The target is a cupin type-2 domain-containing protein from Mycolicibacterium moriokaense.

Target sequence: MLDTIEAGGQRVVVIQGVRKAGTRAPIHVHEYGGVTCVLSGTMTPYVEGQQPTPYPAGTCYYMAPNTLMAAVNLGPEDVRLTDTFTLPADAPTITVVEPGWADPNPDDGE

Starting nanobody, numbered sequentially along the chain: QVQLVESGGGSVQAGGSLRLSCAASGKTSSIAIYGWFRQAPGKEREGVAALDVGSGTTYYADSVKGRFTVSLDNAKNTVYLQMNSLKPEDTALYYCAAVGLVPYRGRGLVGLLYWGQGTQVTVSA

Here is the predicted structure of the unmutated complex.
């Protein structure tokens, strides 16, 4: 995991995460966007306005700012991934909008 | 809402075959992917197979590749798991799962996860 402030004052965060098979993320947004790269397994993000697309290991996808999404892993393997965010120093990486969820562990998959 | 009901479980000797069924009802046109999972006593639930409805792509755990086949009958909204060459290690409670696409708070579609109640498979030596 990387979490640092670059010379321009932007925070750069790189998180390794796991989306266990048979789980989903809560419905959320990334206010400033981000990128997910899949290290193993196949991840499908369910994103408003887009057709669901599976991303196998070795591929990456962009998470547009303020767009509703949740990843669901119904494949037989856990998904290992990285999330990369560039955002203001005091901004959260994720904002959960689905009621009834605790704040997500940043190491959970998208 | 989507409801899932599994059937077809039972007892079989090693080397035998069973076919599990998962009947989906409710807003079945919203289903994007089906998955099969299993849980043996004292173990964590593990993924077995999945089928992407749009592409027809299937996924299998290494432990079942070549022995199990997942398929979908869209007309009946029923996903199947054909289990051949069964081993005692396949003994477990088998669950069907699905992702349904639903609108959220007047915005676009997101995926929600639905589970069945499970059907028992027992494989004796």
């Amino acid at each position: 995991m990387l979490d640092t402030i670059e010379a321009g004052g932007q925070r750069v965060v790189v998180i390794q995460g796991v989306r266990k098979a048979g789980t989903r993320a809560p419905i959320h947004v990334h206010e400033y966007g981000g990128v997910t790269c899949v290290l193993s397994g196949t991840m499908t993000p369910y994103v408003e306005g887009q057709q669901p697309t599976p991303y196998p290991a070795g591929t990456c996808y962009y998470m547009a700012p303020n767009t509703l999404m949740a990843a669901v892993n119904l494949g037989p393997e856990d998904v290992r991934l990285t999330d990369t965010f560039t955002l203001p120093a005091d901004a959260p990486t994720i904002t959960v909008v689905e009621p009834g969820w605790a704040d997500p562990n940043p190491d959970d998959g998208e | 809402q989507v409801q899932l009901v599994e059937s077809g479980g039972g007892s079989v000797q090693a080397g035998g075959s069973l076919r599990l069924s998962c009947a989906a009802s409710g807003k079945t046109s919203s289903i994007a992917i089906y998955g099969w999972f299993r849980q043996a006593p004292g173990k964590e639930r593990e993924g077995v197979a999945a089928l992407d409805v749009g592409s027809g792509t299937t996924y299998y755990a290494d432990s079942v590749k070549g022995r199990f086949t997942v398929s979908l009958d869209n007309a009946k909204n029923t996903v199947y798991l054909q289990m051949n060459s069964l081993k005692p290690e396949d003994t477990a409670l088998y669950y069907c799962a699905a992702v349904g696409l639903v609108p959220y708070r007047g915005r676009g579609l997101v995926g929600l996860l639905y589970w069945g109640q499970g059907t028992q498979v027992t494989v004796s030596a």

All structures and binding outcomes here are predictions from a modeled interface, not measurements.

Round 1 tries Y59V in the nanobody's CDR2, and it ranks lower than the starting design, which remains the parent. The tyrosine packs against target T42 and P76, while the shorter valine reaches only P76. Losing that reach probably outweighs a new contact between binder L112 and target R24.

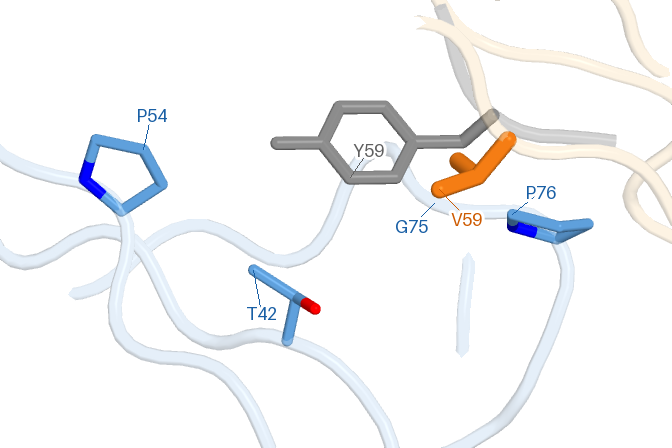
Y59V beside target T42, P54, G75 and P76, with the old side chain gray, the new one orange and target residues blue. Here and below, any dashes link polar atoms that lie close in one sampled model; the text counts only contacts that most of the models share.

Round 2 makes the CDR3 swap Y104V, and predicted affinity falls sharply. In the parent, Y104 lies against target I27 and L68 and hydrogen bonds to the backbone of target V97. The variant has no reliable pose, plausibly because valine is too small to cover that greasy patch.

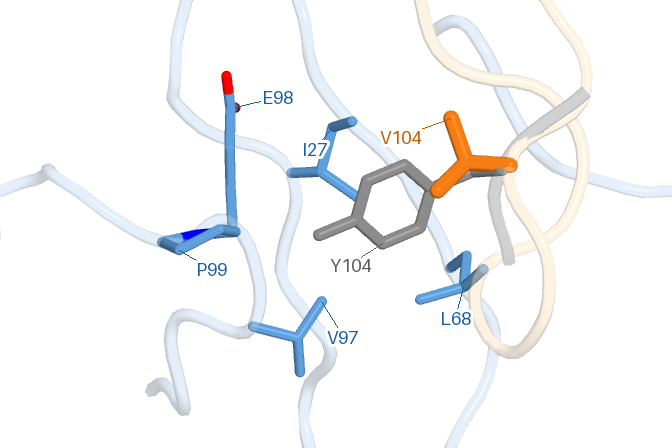
Y104V laid onto the parent's pose, with target I27, L68 and V97 to P99.

Round 3 combines Y59M, A98L and Y104Q, and ranks far worse. Both tyrosine rings go, and CDR3 position 98, which only grazes target L74, gains bulk. No convincing complex emerges, so the blame can't be divided, though polar glutamine looks ill suited to target I27 and L68.

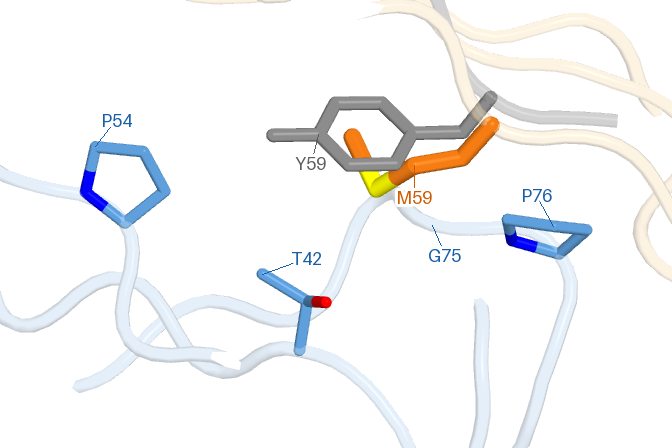
Y59M near target T42, P54, G75 and P76.

With A32P, Y104H and R107D in round 4, predicted affinity falls. The CDR1 proline packs on target Y46, which the alanine only brushes. But histidine keeps just the contact with target L68, and aspartate gives up all of the CDR3 arginine's contacts, including its salt bridge to target E48. Either loss could explain the drop.

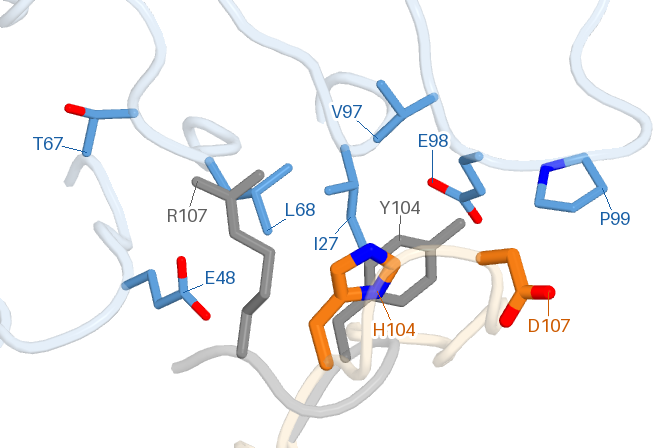
Y104H and R107D among target I27, E48, L68 and V97.

Round 5 tests Y104F, which ranks higher and becomes the parent. Removing the hydroxyl costs the hydrogen bond to target V97, but the ring now packs on that residue as well as on I27 and L68. This patch seems to value a nonpolar aromatic surface more than the bond.

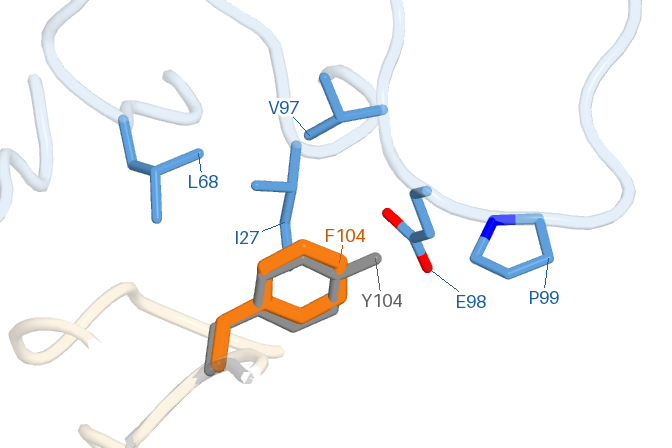
Y104F with target I27, L68 and V97 to P99.

A32Y, in round 6, ranks worse than the new parent. The tyrosine adds packing on target Y46 and P52, yet binder V110 loses target L68 and binder L113 loses target R24. In this background, the extra CDR1 bulk may disturb how CDR3 sits.

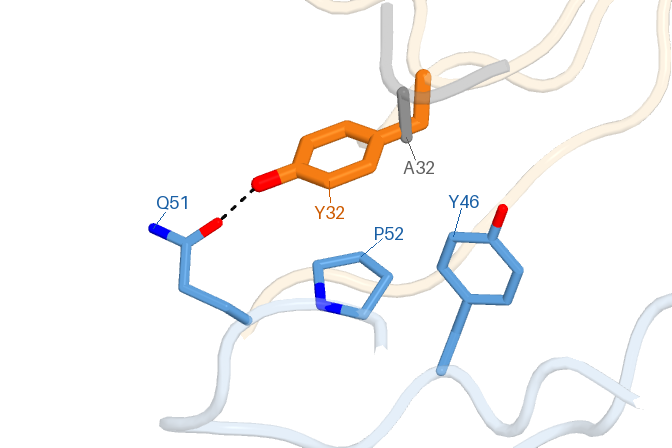
A32Y next to target Y46, Q51 and P52.

Round 7 brings I33V, L101N and L113Y, and predicted affinity falls a long way. In CDR1, the shortened residue 33 nearly loses target L74. In CDR3, N101 hydrogen bonds to target Y46 but no longer reaches P52, and Y113 trades target R24 and L74 for G22 and V72. The pose shifts, and binder R105 and R107 lose their hydrogen bonds to the target backbone. Poorer coverage of target L74 is one likely cause.

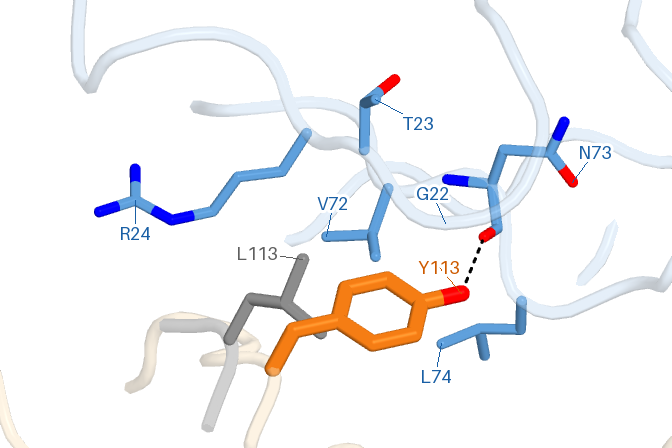
L113Y with target G22 to R24 and V72 to L74.

Round 8 is I33W alone, and it ranks much lower. The isoleucine rests on target L74, whereas the tryptophan variant finds no dependable pose. Both side chains are hydrophobic, so the trouble is probably size, with binder F37, A97, V99 and L113 also gathered around that leucine.

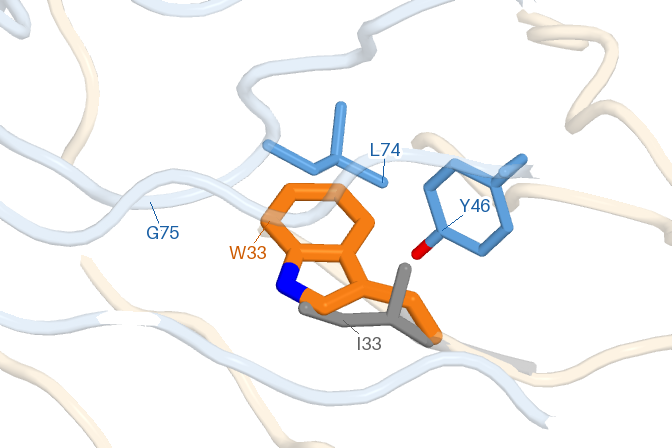
I33W placed on the parent's pose, near target Y46, L74 and G75.

For R107D by itself in round 9, predicted affinity falls steeply. The arginine pairs with target E48, hydrogen bonds to the backbone of N66 and packs on L68. Aspartate is much shorter and would bring a negative charge toward the glutamate, which may be why no credible complex forms.

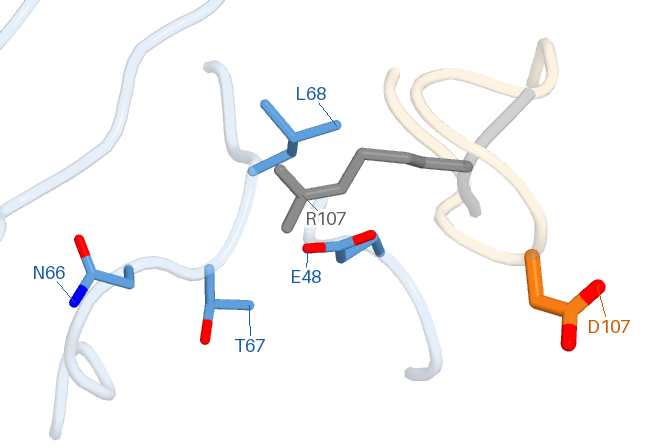
R107D overlaid on the parent's pose, with target E48 and N66 to L68.

Round 10 pairs I33W with R107F and ranks far lower, again without a trustworthy pose. Phenylalanine might cover target L68, but it can't replace the salt bridge or hydrogen bond. Since I33W is already very damaging alone, this says little about F107.

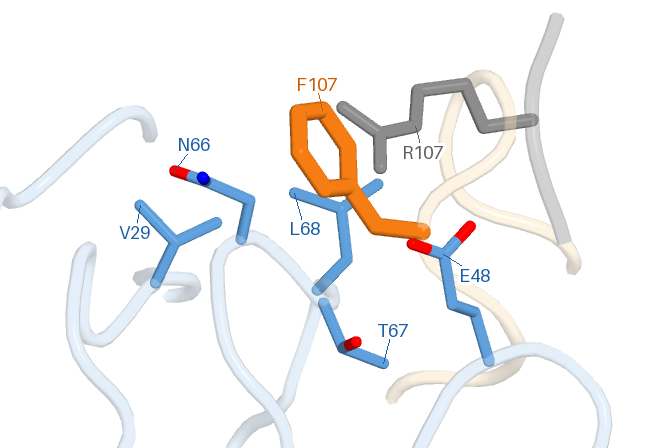
R107F set on the parent's pose, among target V29, E48 and N66 to L68.

Round 11 swaps V99I, V110A and L113V, all in CDR3, and the design ranks much worse. In the parent, V99 touches target Y46, V72 and L74, V110 touches I27 and L68, and L113 touches T23, R24 and L74. The variant can't be placed with confidence. All three stay nonpolar, so fit presumably matters as well as hydrophobicity.

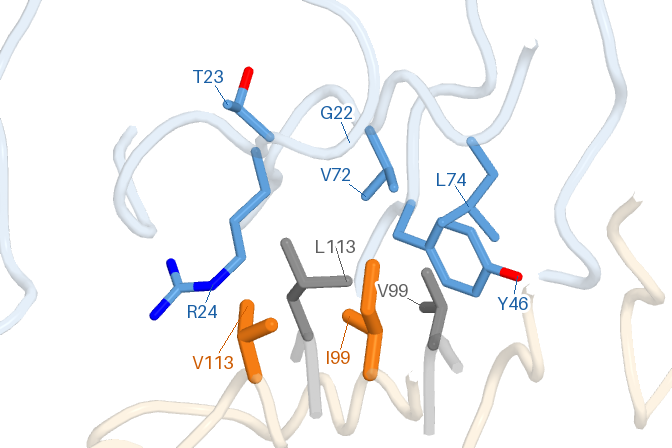
V99I and L113V facing target G22 to R24, Y46, V72 and L74.

In round 12, A32Y, I33M and L113I go in together and predicted affinity rises, making this the parent. Y32 hydrogen bonds to target Q51 and packs on P52, M33 keeps target L74, and I113 adds target V72 to the leucine's contacts. Binder Y59 and L112 also pick up target T42 and R24, respectively. A32Y alone ranked lower, so the gain probably comes from the other swaps or from the combination.

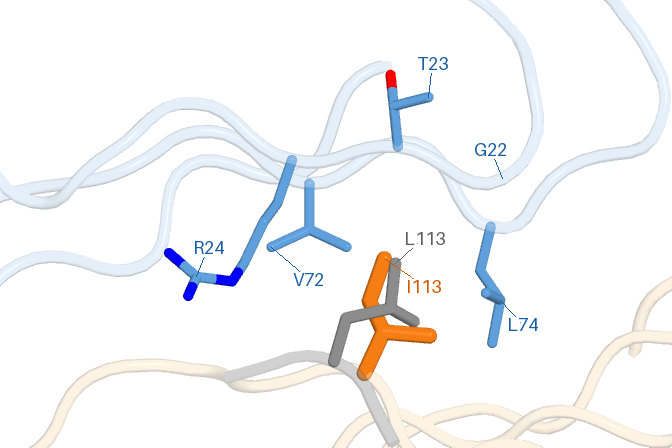
L113I against target G22 to R24, V72 and L74.

Round 13 puts G35V into CDR1, and it ranks far below the parent. The glycine is only just in contact with target L74, and the valine variant has no reliable pose. There may be no room for a branched side chain here, either against the target or within the nanobody.

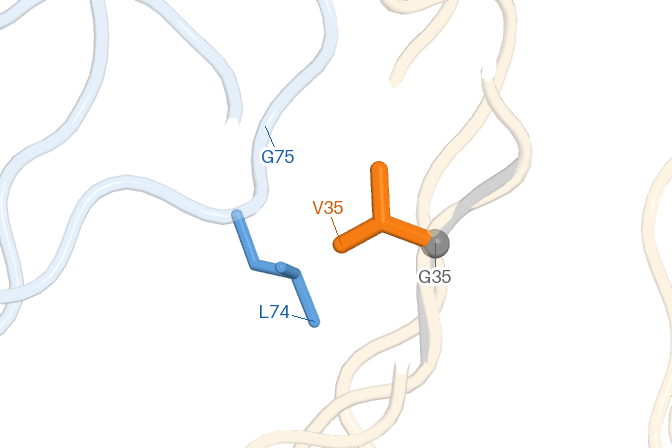
G35V superimposed on the parent's pose, by target L74 and G75.

Y32D and L112N make up round 14, which ranks better and takes over as parent. D32 hydrogen bonds to target Y46 instead of Q51, and packs on Y46 and P52. In CDR3, N112 replaces the leucine's packing on target R24 with a hydrogen bond, while binder L101 loses target P52. Small polar groups plausibly suit these polar partners, but neither swap is tested alone.

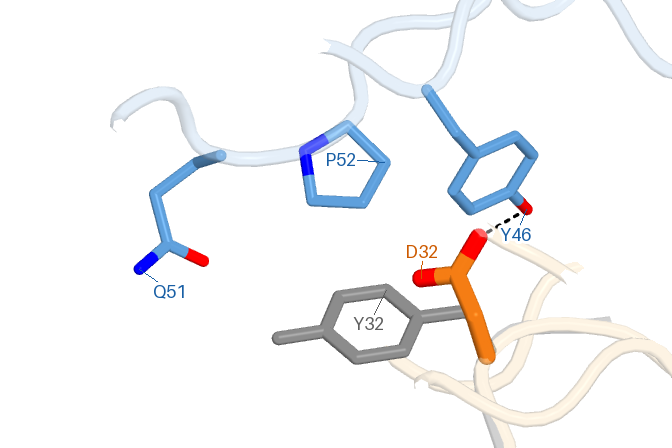
Y32D alongside target Y46, Q51 and P52.

Round 15 tries F104W, G111A and I113R, and predicted affinity falls heavily, with no convincing pose. The parent's F104 spans target I27, L68 and V97 to P99, and tryptophan may overfill that site. Alanine adds bulk where the CDR3 glycine skims target R24, Y46 and V72, and arginine would bring like charge near target R24. Any of these could be responsible.

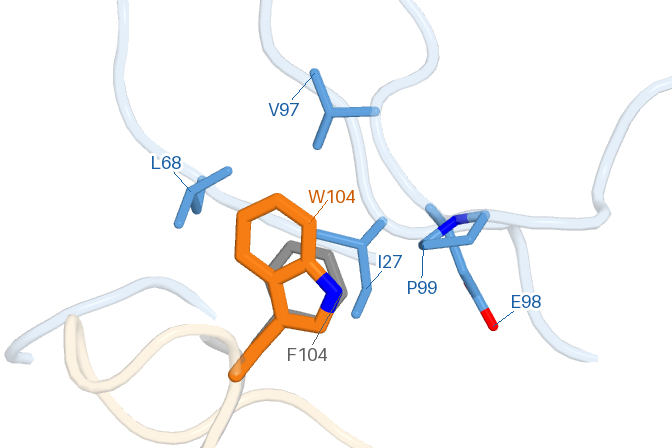
F104W with target I27, L68 and V97 to P99.

With L101M, F104L and G111Q, round 16 ranks lower. M101 still packs on target Y46, and Q111 gains packing on target R24 and Y46, but L104 only grazes target I27 and P99. Binder R107 also loses its salt bridge, and R105 its hydrogen bond. The missing ring is a reasonable suspect, given the earlier results at 104.

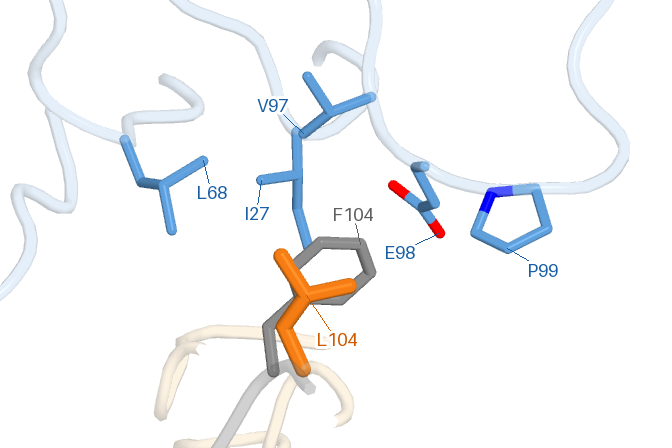
F104L near target I27, L68 and V97 to P99.

Round 17 introduces D32F, G111Y and I113S, and ranks far worse. Y111 hydrogen bonds to the backbone of target Y46 and A70 and packs on both, plus V72. However, F32 loses target Y46, S113 makes no lasting contact, and binder F104 slips off target E98 and P99. The tyrosine's new contacts apparently can't make up for those losses.

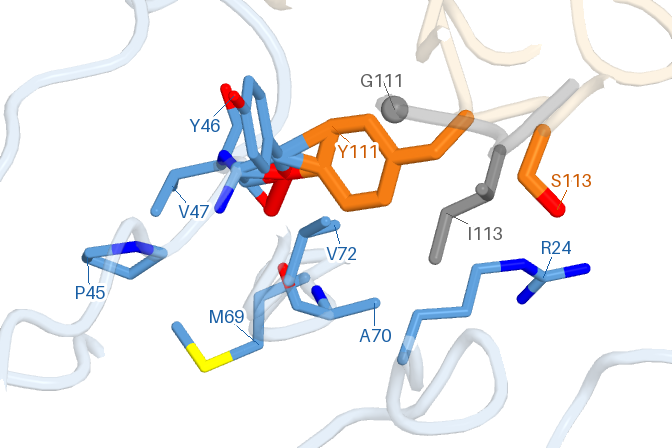
G111Y and I113S with target R24, Y46, A70 and V72.

Round 18 tests D32A and G108P, and predicted affinity is about unchanged, so the parent stays. A32 gives up the hydrogen bond to target Y46, and the CDR3 proline, like the glycine, hardly meets target E48. Binder L101 regains target P52 and binder L109 picks up target I27 and V47, while binder V99, F104 and R105 lose contacts. These changes may cancel out.

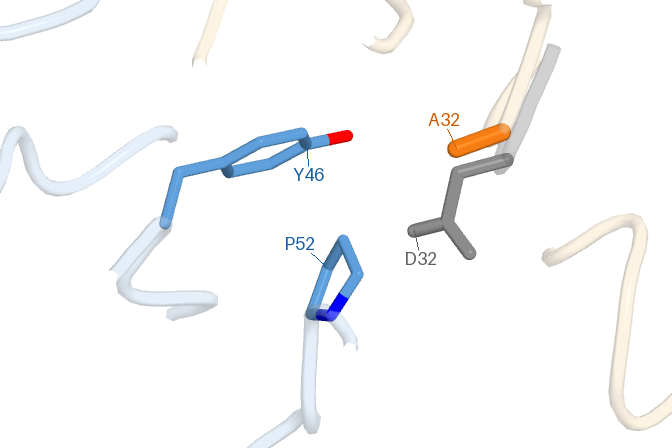
D32A beside target Y46 and P52.

The best design overall is the round 14 parent, carrying A32D, I33M, Y104F, L112N and L113I. It ranks far higher than the start, and its interface is predicted with confidence.

Final sequence: QVQLVESGGGSVQAGGSLRLSCAASGKTSSIDMYGWFRQAPGKEREGVAALDVGSGTTYYADSVKGRFTVSLDNAKNTVYLQMNSLKPEDTALYYCAAVGLVPFRGRGLVGNIYWGQGTQVTVSA

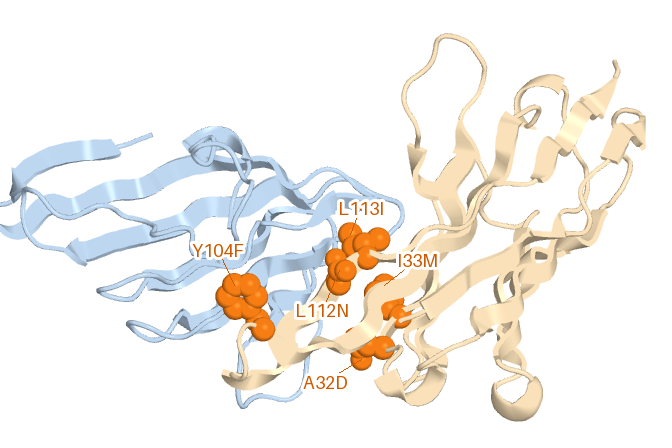
The whole final complex, with the target pale blue, the binder pale orange and side chains that differ from the start as orange spheres.

Against this target, the predictions favor close nonpolar packing around target L74 and the neighboring strand residues, supplied by binder M33, F37, A97, V99 and I113. They favor phenylalanine at binder 104 for the patch formed by target I27, L68 and V97 to P99, the only swap that improves the ranking by itself. Arginine at binder 107 suits target E48, and tyrosine at 59 is preferred over valine near target T42 and P76. Small polar residues at binder 32 and 112 fit target Y46 and R24, although the evidence is joint and D32 looks replaceable.

The predictions argue against tryptophan at binder 33, valine at 35, losing the six-membered ring at 104, and negative charge at 107. Every variant that enlarges binder G111, or puts something other than leucine or isoleucine at 113, also ranks lower, though always alongside other swaps.